# A helical minibinder against the acidic face of a DUF4178 protein

How do you cover a surface crowded with carboxylates? The target, a DUF4178 domain-containing protein from the Patescibacteria group, presents strands and loops rich in glutamate and aspartate, interspersed with aromatic and aliphatic side chains. Stripping water from those acids is costly, and a binder has to repay that cost. No affinities have been measured here: every structure and outcome is a computed prediction.

Target sequence: MKIEDLLHHLKPGSQMNIHNKPFVFAGKAKITLDGGDVRYWLYEEDGGFLAVAPDAEELVLFHLLDEEIDPQGGMILHKGDEHEFSYEDAGVATGVDGGAAAEEGDRYSFSDYESDEGRVVRLITNENTGEIKAYEGTVVVEEDILASA

Starting binder, 92 residues: HRRRRRLRRRERREFLIRFIRRVLERMDRSPLPEAARRLRLRRIFHQIRQLLGDDISEEEIEEIREMIRSGGKDDDSYERVLRKLLDLLERR

Computed backbone of the complex, before any changes:
């Protein structure tokens, strides 16, 4: 599926397969970053999300982690792999549709930690509530995303 | 707010320089898949665009976007883009 289809043609309950695993779309959050760029978090029913950055062609599938993650000096040890801090940003949820795990008007900050093999750990803080959620992610390409017939 | 923003900008620039240098140093140890290389390059470039604002021309932006589209295909292309991004940071 193309990024344009992901952003404009999904409805709650829409199904796709990513790396041979089902993804059932539940809701979408539009995050307007402090610099003005927009990010879309396309949530699935099990609490994960597909992170889509239209201008940068970013596409990362995140799964929600049930464990607490506590970075140590810019480093996370996760599943035996070291993940180094690589990127952080912050913004406001300026649009929320359906069953997204975001509250419109709330401020979110996030920090990414990358392994040498390209896996990502993202920590997302809701600055209004103090809630922190951790995700593990893998980079996907549009060809990996297959709409269900 | 202004003083805090300036310190974050300088600190972010220095971080990115060190991050790119570490990536270059470690390229032969744990090679990334092509898609992950492109993501890393796009994320670095996104942060550079945020730092530079109007100090980077549309021509430079388009040139680098084109370089990144093929920058994950092999080690030479990947290194070339990383060094280009480093040059942008070090000239400012």

The binder meets the site mainly through two helices and their adjoining loops. Each round modifies the best design so far, and all replacements are in the binder.

## Helix 2 and the flanking loops

Round 1. Judged against the starting design, Ser30→Trp with Arg42→Lys confers far weaker predicted binding. Originally, loop residue Ser30 rests against target Asp116, while Arg42 on helix 2 hydrogen-bonds to the backbone of target Ala56 and lies against Glu57. The variant has no reliable pose, so either the added bulk or the shorter cation could be responsible.

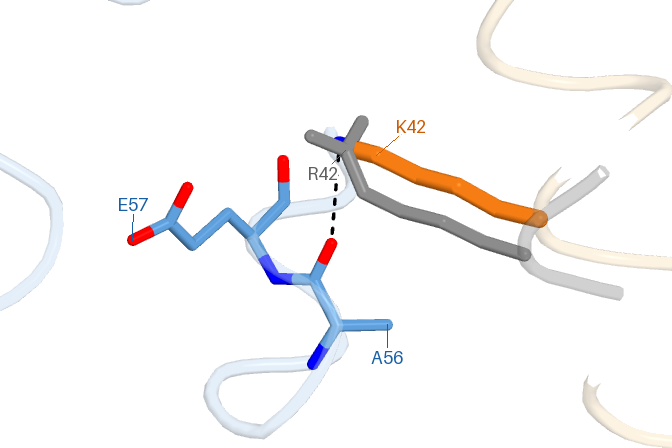
Arg42→Lys near target Ala56 and Glu57, with the old side chain gray, the new one orange and target residues blue. These views use one predicted model apiece and draw its polar contacts as dashes; some don't hold up in repeat predictions, and the text doesn't count them.

Round 2. The Arg5→Leu variant has predicted binding on par with the starting design, and is not kept. Arg5, in the N-terminal loop, has no steady partner, and leucine only grazes target Phe85 and Glu88, so little seems at stake.

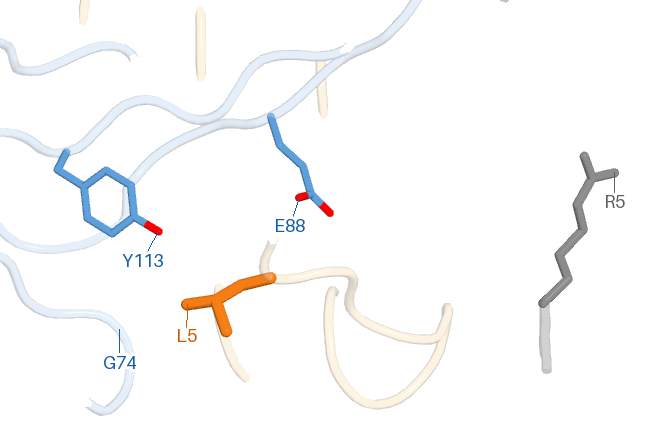
Arg5→Leu near target Gly74, Glu88 and Tyr113, with the old binder laid onto the new pose.

Round 3. Against the target, Ala36→Leu performs worse in the prediction. Alanine on helix 2 brushes target Gly118 and Val139, whereas leucine settles against Val139. That looks like a sensible hydrophobic pairing, and the contacts do not explain the loss.

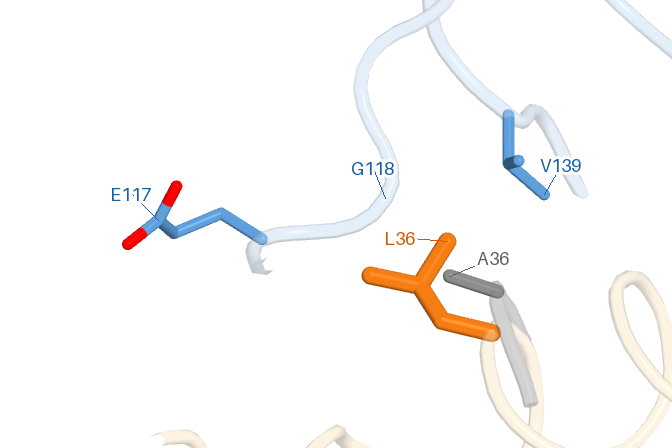
Ala36→Leu beside target Glu117, Gly118 and Val139.

Round 4. Were the binder to take on Ala36→Gln and Arg43→Ile, the expected result would be a large loss of binding. No dependable pose emerges. Arg43 on helix 2 had formed salt bridges with target Glu58, Asp112 and Glu114 while lying against Tyr87. Isoleucine cannot compensate those acids, a plausible cause, though Gln36 may contribute.

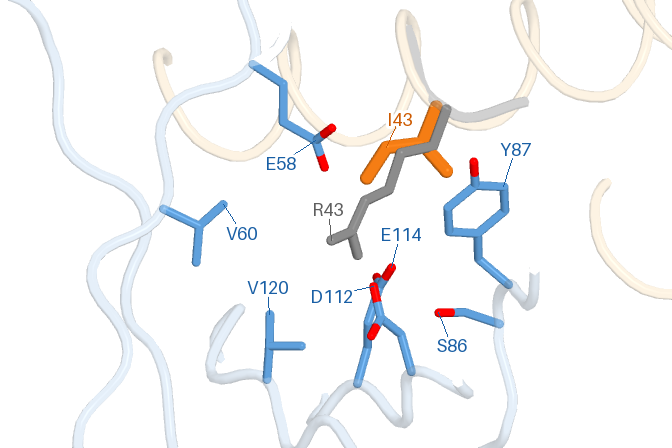
Arg43→Ile laid onto the earlier pose, near target Glu58, Tyr87, Asp112 and Glu114.

Round 5. With Pro33→Val and Arg42→Lys, predicted affinity falls steeply, and the placement is again uncertain. Pro33 only skims target Glu117, but may stiffen the loop between the helices. Lys42 has now appeared in two poor variants, which makes it suspect without isolating it.

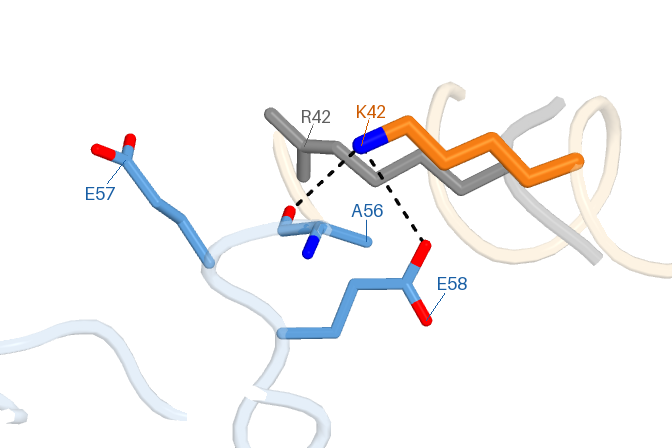
Arg42→Lys beside target Ala56, Glu57 and Glu58.

## The N-terminal segment, helix 1 and their neighbors

Round 6. Carrying Arg4→His and Arg22→Glu, the design is predicted to be a stronger binder, and becomes the best design so far. Neither residue at loop position 4 has a steady contact. On helix 1, position 22 trades a salt bridge with target Glu84 for a like-charge encounter, which should hurt. Binder Arg49 gains a bridge to target Glu57, but the local contacts leave the improvement unexplained.

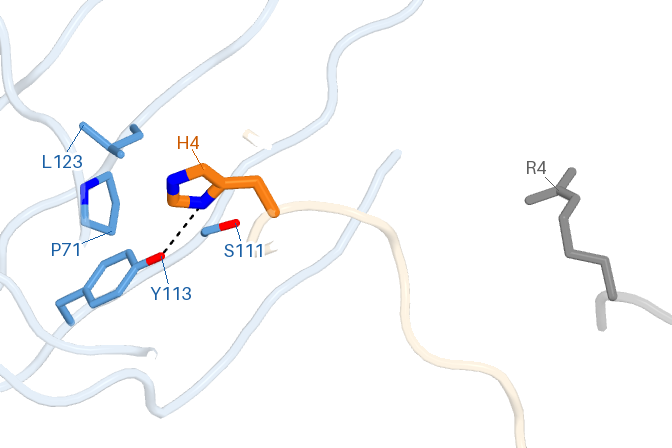
Arg4→His near target Pro71, Ser111, Tyr113 and Leu123, with the old binder laid onto the new pose.

Round 7. Relative to this new design, Leu32→Ile diminishes predicted binding. Isoleucine keeps leucine's contact with target Glu117 and adds Gly118, but binder Ser30 loses a hydrogen bond to the backbone of target Asp116. Branching closer to the main chain may disturb the loop.

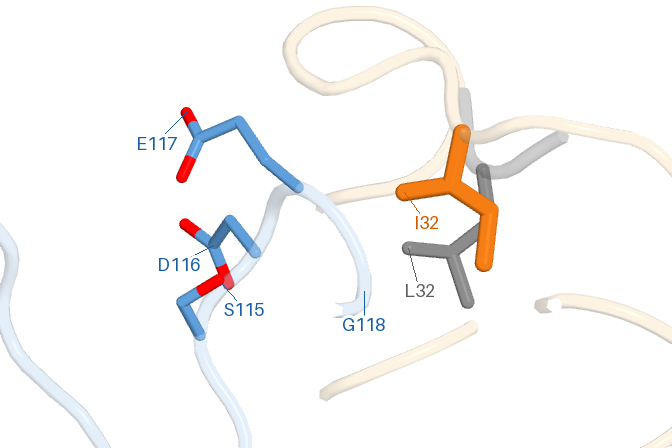
Leu32→Ile beside target Ser115, Asp116, Glu117 and Gly118.

Round 8. For the variant with Arg3→His, His4→Arg, Leu7→His and Arg43→Phe, computed binding is far weaker, with no trustworthy pose. Positions 3 and 4 had no steady partners, and Leu7 made a backbone hydrogen bond to target Glu88. Phenylalanine might suit target Tyr87, but it cannot replace Arg43's salt bridges, the likeliest problem among these changes.

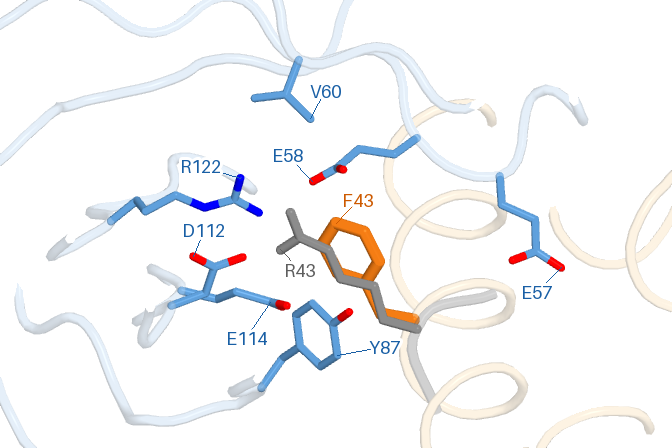
Arg43→Phe laid onto the earlier pose, near target Glu58, Tyr87, Asp112, Glu114 and Arg122.

Round 9. The Arg12→Lys variant performs better in the model and is carried forward. Both side chains reach from helix 1 to make only glancing contact with target Glu88, and binder His46 loses a hydrogen bond to target Asp37. The gain belongs to this replacement, but the contacts do not reveal why.

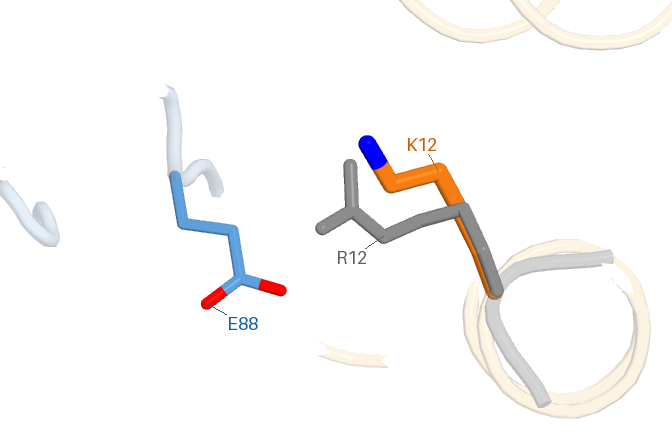
Arg12→Lys beside target Glu88.

Round 10. Adopting His4→Ser, Arg6→Ala, Ala36→Asn and Arg43→Met would bring a large predicted loss of binding. The complex cannot be placed with confidence. His4 and Ala36 had only light contacts, but Arg6 bridged to target Asp34 and lay against Glu88. Methionine offers Arg43's flexibility without its charge, so two cations that paired with target acids disappear together.

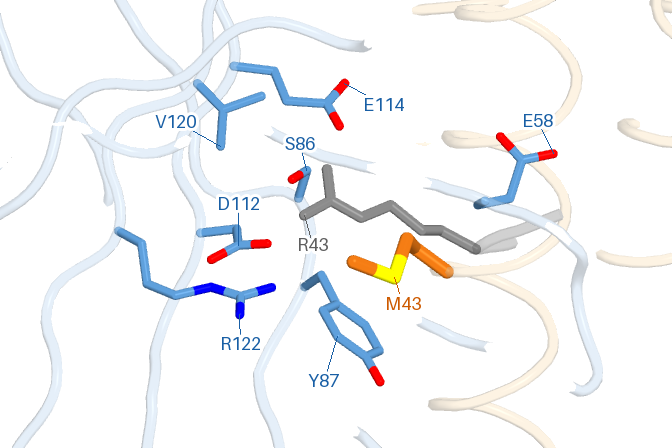
Arg43→Met near target Glu58, Tyr87, Asp112, Glu114 and Arg122.

## The connecting loop and the faces of both helices

Round 11. Through Arg2→Phe, Arg26→Tyr, Pro31→Lys and Arg40→Gln, expected affinity drops sharply. Position 2 stays free of steady contacts, and Lys31 presses against target Asp116 and Glu117 where proline only grazed Asp116. However, Tyr26 forfeits the salt bridge to target Glu84, and Gln40 the one to Glu114. The lost charge pairing probably outweighs the added packing.

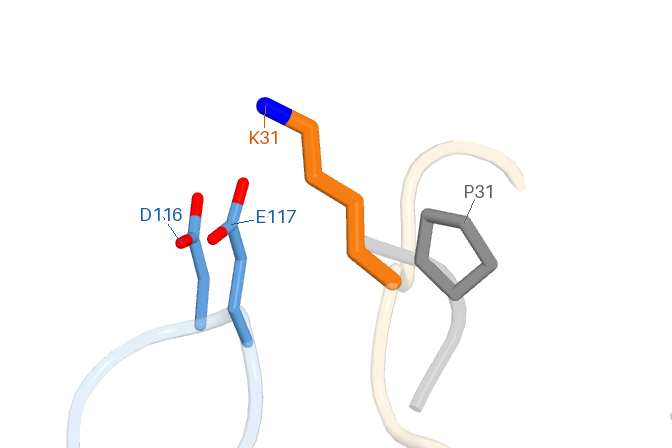
Pro31→Lys beside target Asp116 and Glu117.

Round 12. With Glu22→Arg, Ala36→Val, Arg42→Asn and His46→Arg, the binder is predicted to bind more strongly, and this becomes the best design so far. Arg22 replaces repulsion from target Glu84 with bridges to Glu82, Glu84 and Asp116. Val36 rests on target Val139, and Asn42 hydrogen-bonds to Glu58 where arginine lay against Glu57. Position 46 stays on target Tyr87 and trades a hydrogen bond to Asp89 for a bridge to Glu58, despite nearby target Arg39.

The pose also shifts. Binder Leu7 and Lys12 reach target Phe85, and His4 hydrogen-bonds to Ser111, while Arg26 releases target Glu84 and Arg43 releases Glu58. Better charge matching is a reasonable reading, but no single replacement can claim the credit.

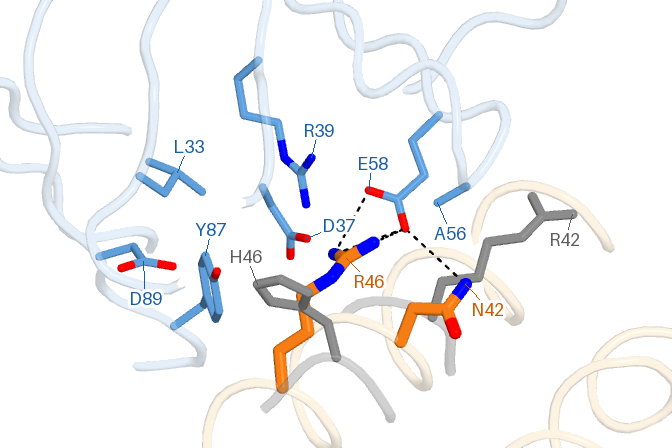
His46→Arg and Arg42→Asn near target Asp37, Arg39, Glu58, Tyr87 and Asp89.

Round 13. Compared with that design, Lys12→Arg, Arg18→Lys, Arg40→Lys and Arg43→Lys confer weaker modelled binding. Lys40 and Lys43 keep their salt bridges as the pose moves. On helix 1, though, position 12 leaves target Phe85 and Glu88, and position 18 loses Glu84 and its hydrogen bonds to the Gly73 and Gly74 backbone. Charge is conserved throughout, so reach and hydrogen-bond geometry appear to matter too.

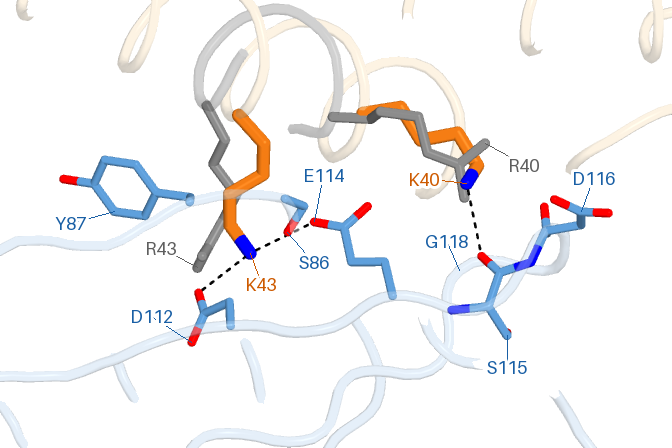
Arg43→Lys and Arg40→Lys near target Tyr87, Asp112, Glu114, Ser115 and Asp116.

Round 14. The Phe15→Leu variant is predicted to bind about as well as the best design so far, and is not adopted. Leucine loses target Gly73 but still covers Gly74 and Phe85, suggesting that this helix 1 position can manage without an aromatic ring.

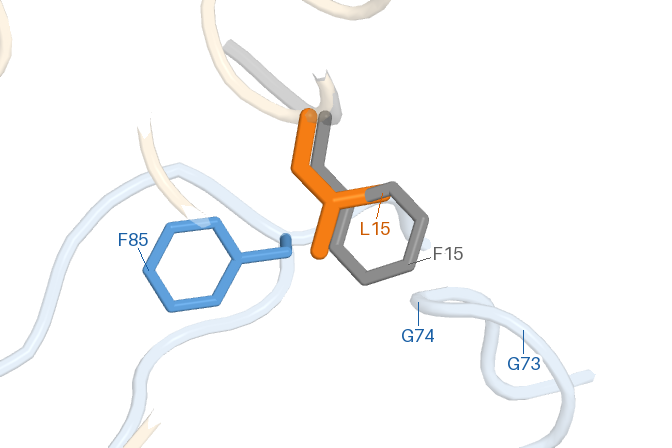
Phe15→Leu beside target Gly73, Gly74 and Phe85.

Round 15. Arg22→Tyr performs worse in the calculation. Tyrosine lies against target Glu84 and hydrogen-bonds to Asp116, but the salt bridges go, as do the contacts of binder Leu7 and Lys12 with target Phe85. Arginine seems to suit this acidic cluster in the present pose, although round 6 shows that an earlier design could improve without it.

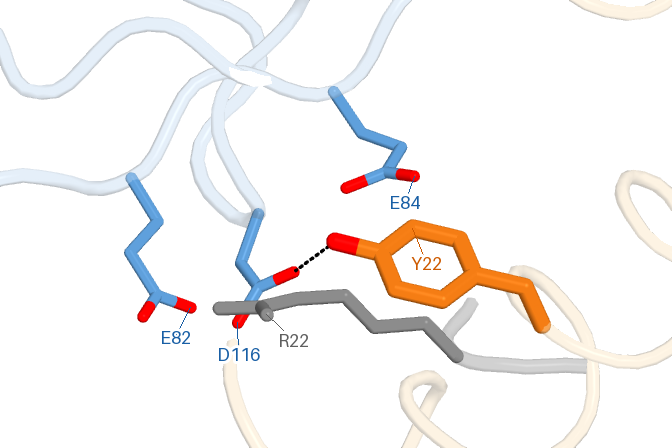
Arg22→Tyr beside target Glu82, Glu84 and Asp116.

Round 16. Were the binder to take on Lys12→Val, Leu16→Tyr, Arg22→Lys and Arg40→Lys, predicted binding would weaken. In a shifted pose, Val12 loses target Phe85 and Glu88, and Tyr16 exchanges packing on Phe85 and Ser86 for a hydrogen bond to the Ser86 backbone. Lys22 bridges only to target Glu84, while Lys40 keeps Glu114 but drops the Ser115 backbone. The loss may be cumulative.

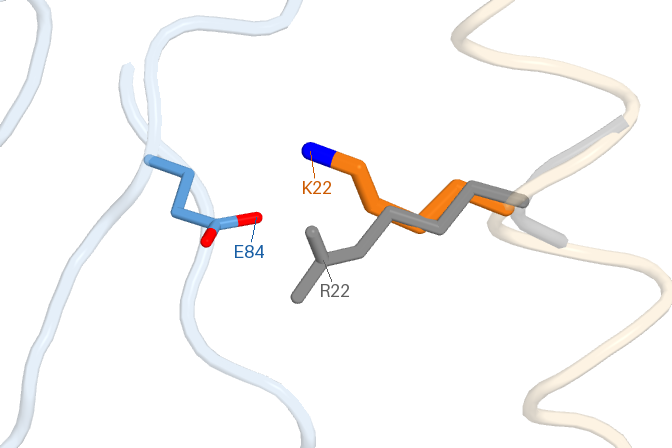
Arg22→Lys beside target Glu84, with the old binder laid onto the new pose.

Round 17. With Arg6→Ser and Arg40→Phe, computed affinity falls a long way. Ser6 only brushes target Glu88, where arginine formed a salt bridge and also lay against Asp89. Phe40 sits on target Glu114 without the former bridge or the hydrogen bond to the Ser115 backbone. Covering an acid without pairing it is probably costly, though the two effects cannot be separated.

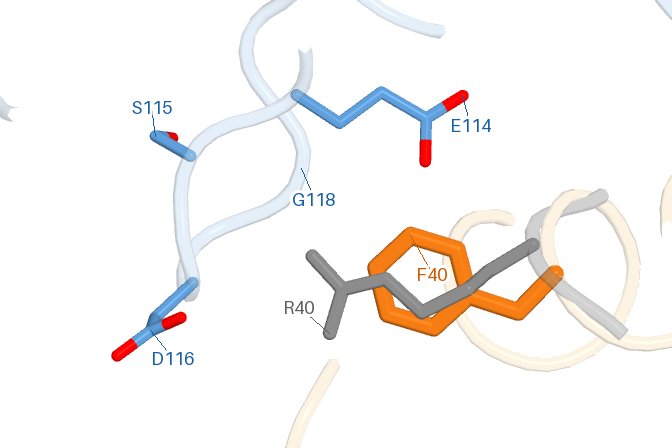
Arg40→Phe near target Glu114, Ser115, Asp116 and Gly118.

Round 18. Carrying Arg6→Tyr, Lys12→Glu, Phe19→Leu and Arg46→Met, the design is expected to be a far weaker binder. The pose shifts, Tyr6 and Glu12 lose hold of target Glu88, and Leu19 gives up phenylalanine's packing on Glu84, Ser86 and Glu114. Met46 retains target Tyr87 but not the bridge to Glu58. Charge pairing and packing both suffer, so the blame cannot be assigned.

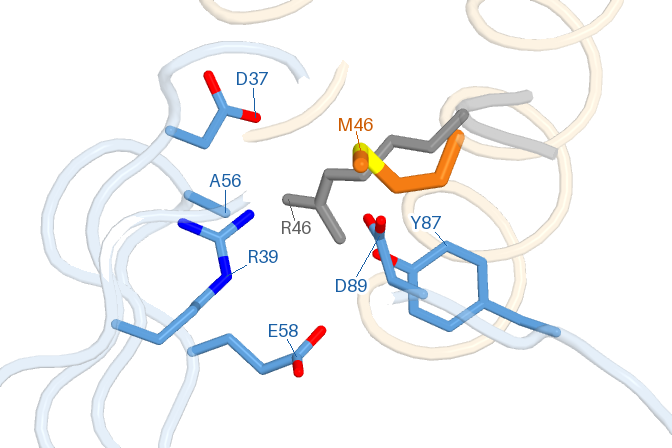
Arg46→Met near target Asp37, Arg39, Glu58, Tyr87 and Asp89.

## The whole interface

The best design overall comes from round 12, with a confidently modelled interface and far better predicted binding than the start. It carries Arg4→His, Arg12→Lys, Ala36→Val, Arg42→Asn and His46→Arg, with position 22 back at arginine.

Final sequence: HRRHRRLRRREKREFLIRFIRRVLERMDRSPLPEAVRRLRLNRIFRQIRQLLGDDISEEEIEEIREMIRSGGKDDDSYERVLRKLLDLLERR

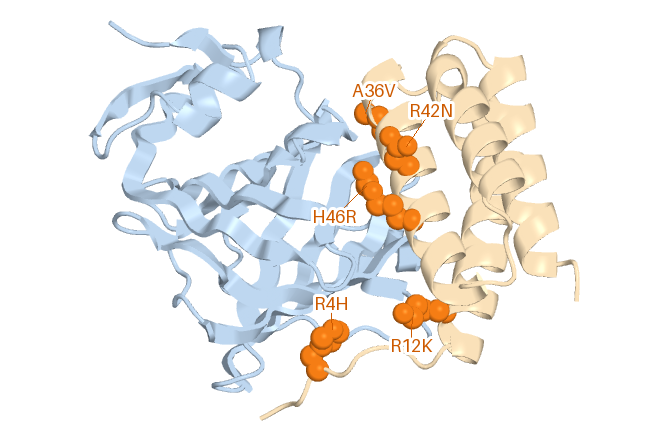
The final complex, with the target pale blue, the binder pale orange and side chains that differ from the start as orange spheres.

The predictions favor cations placed against particular target acids: binder Arg6 and Lys12 at Glu88, Arg18 at Glu84, Arg22 amid Glu82, Glu84 and Asp116, Arg26 at Asp116, Arg40 at Glu114, Arg43 at Asp112 and Arg46 at Glu58. Of these, single replacements support only lysine over arginine at 12 and arginine over tyrosine at 22. The rest is inferred from contacts and combined changes.

Among these charges, the favored design packs Leu7, Phe15, Leu16 and Phe19 around target Phe85 and Ser86, with leucine also acceptable at 15. Binder Val36 and Leu39 cover target Val139, while Arg43, Arg46 and Gln47 lie against Tyr87 and Asn42 hydrogen-bonds to Glu58.

The predictions argue against isoleucine at 32, leucine at 36 and wholesale swaps between arginine and lysine. Above all, they discourage uncharged side chains at 6, 40 and 43, since every variant containing one fares far worse, albeit always alongside other replacements.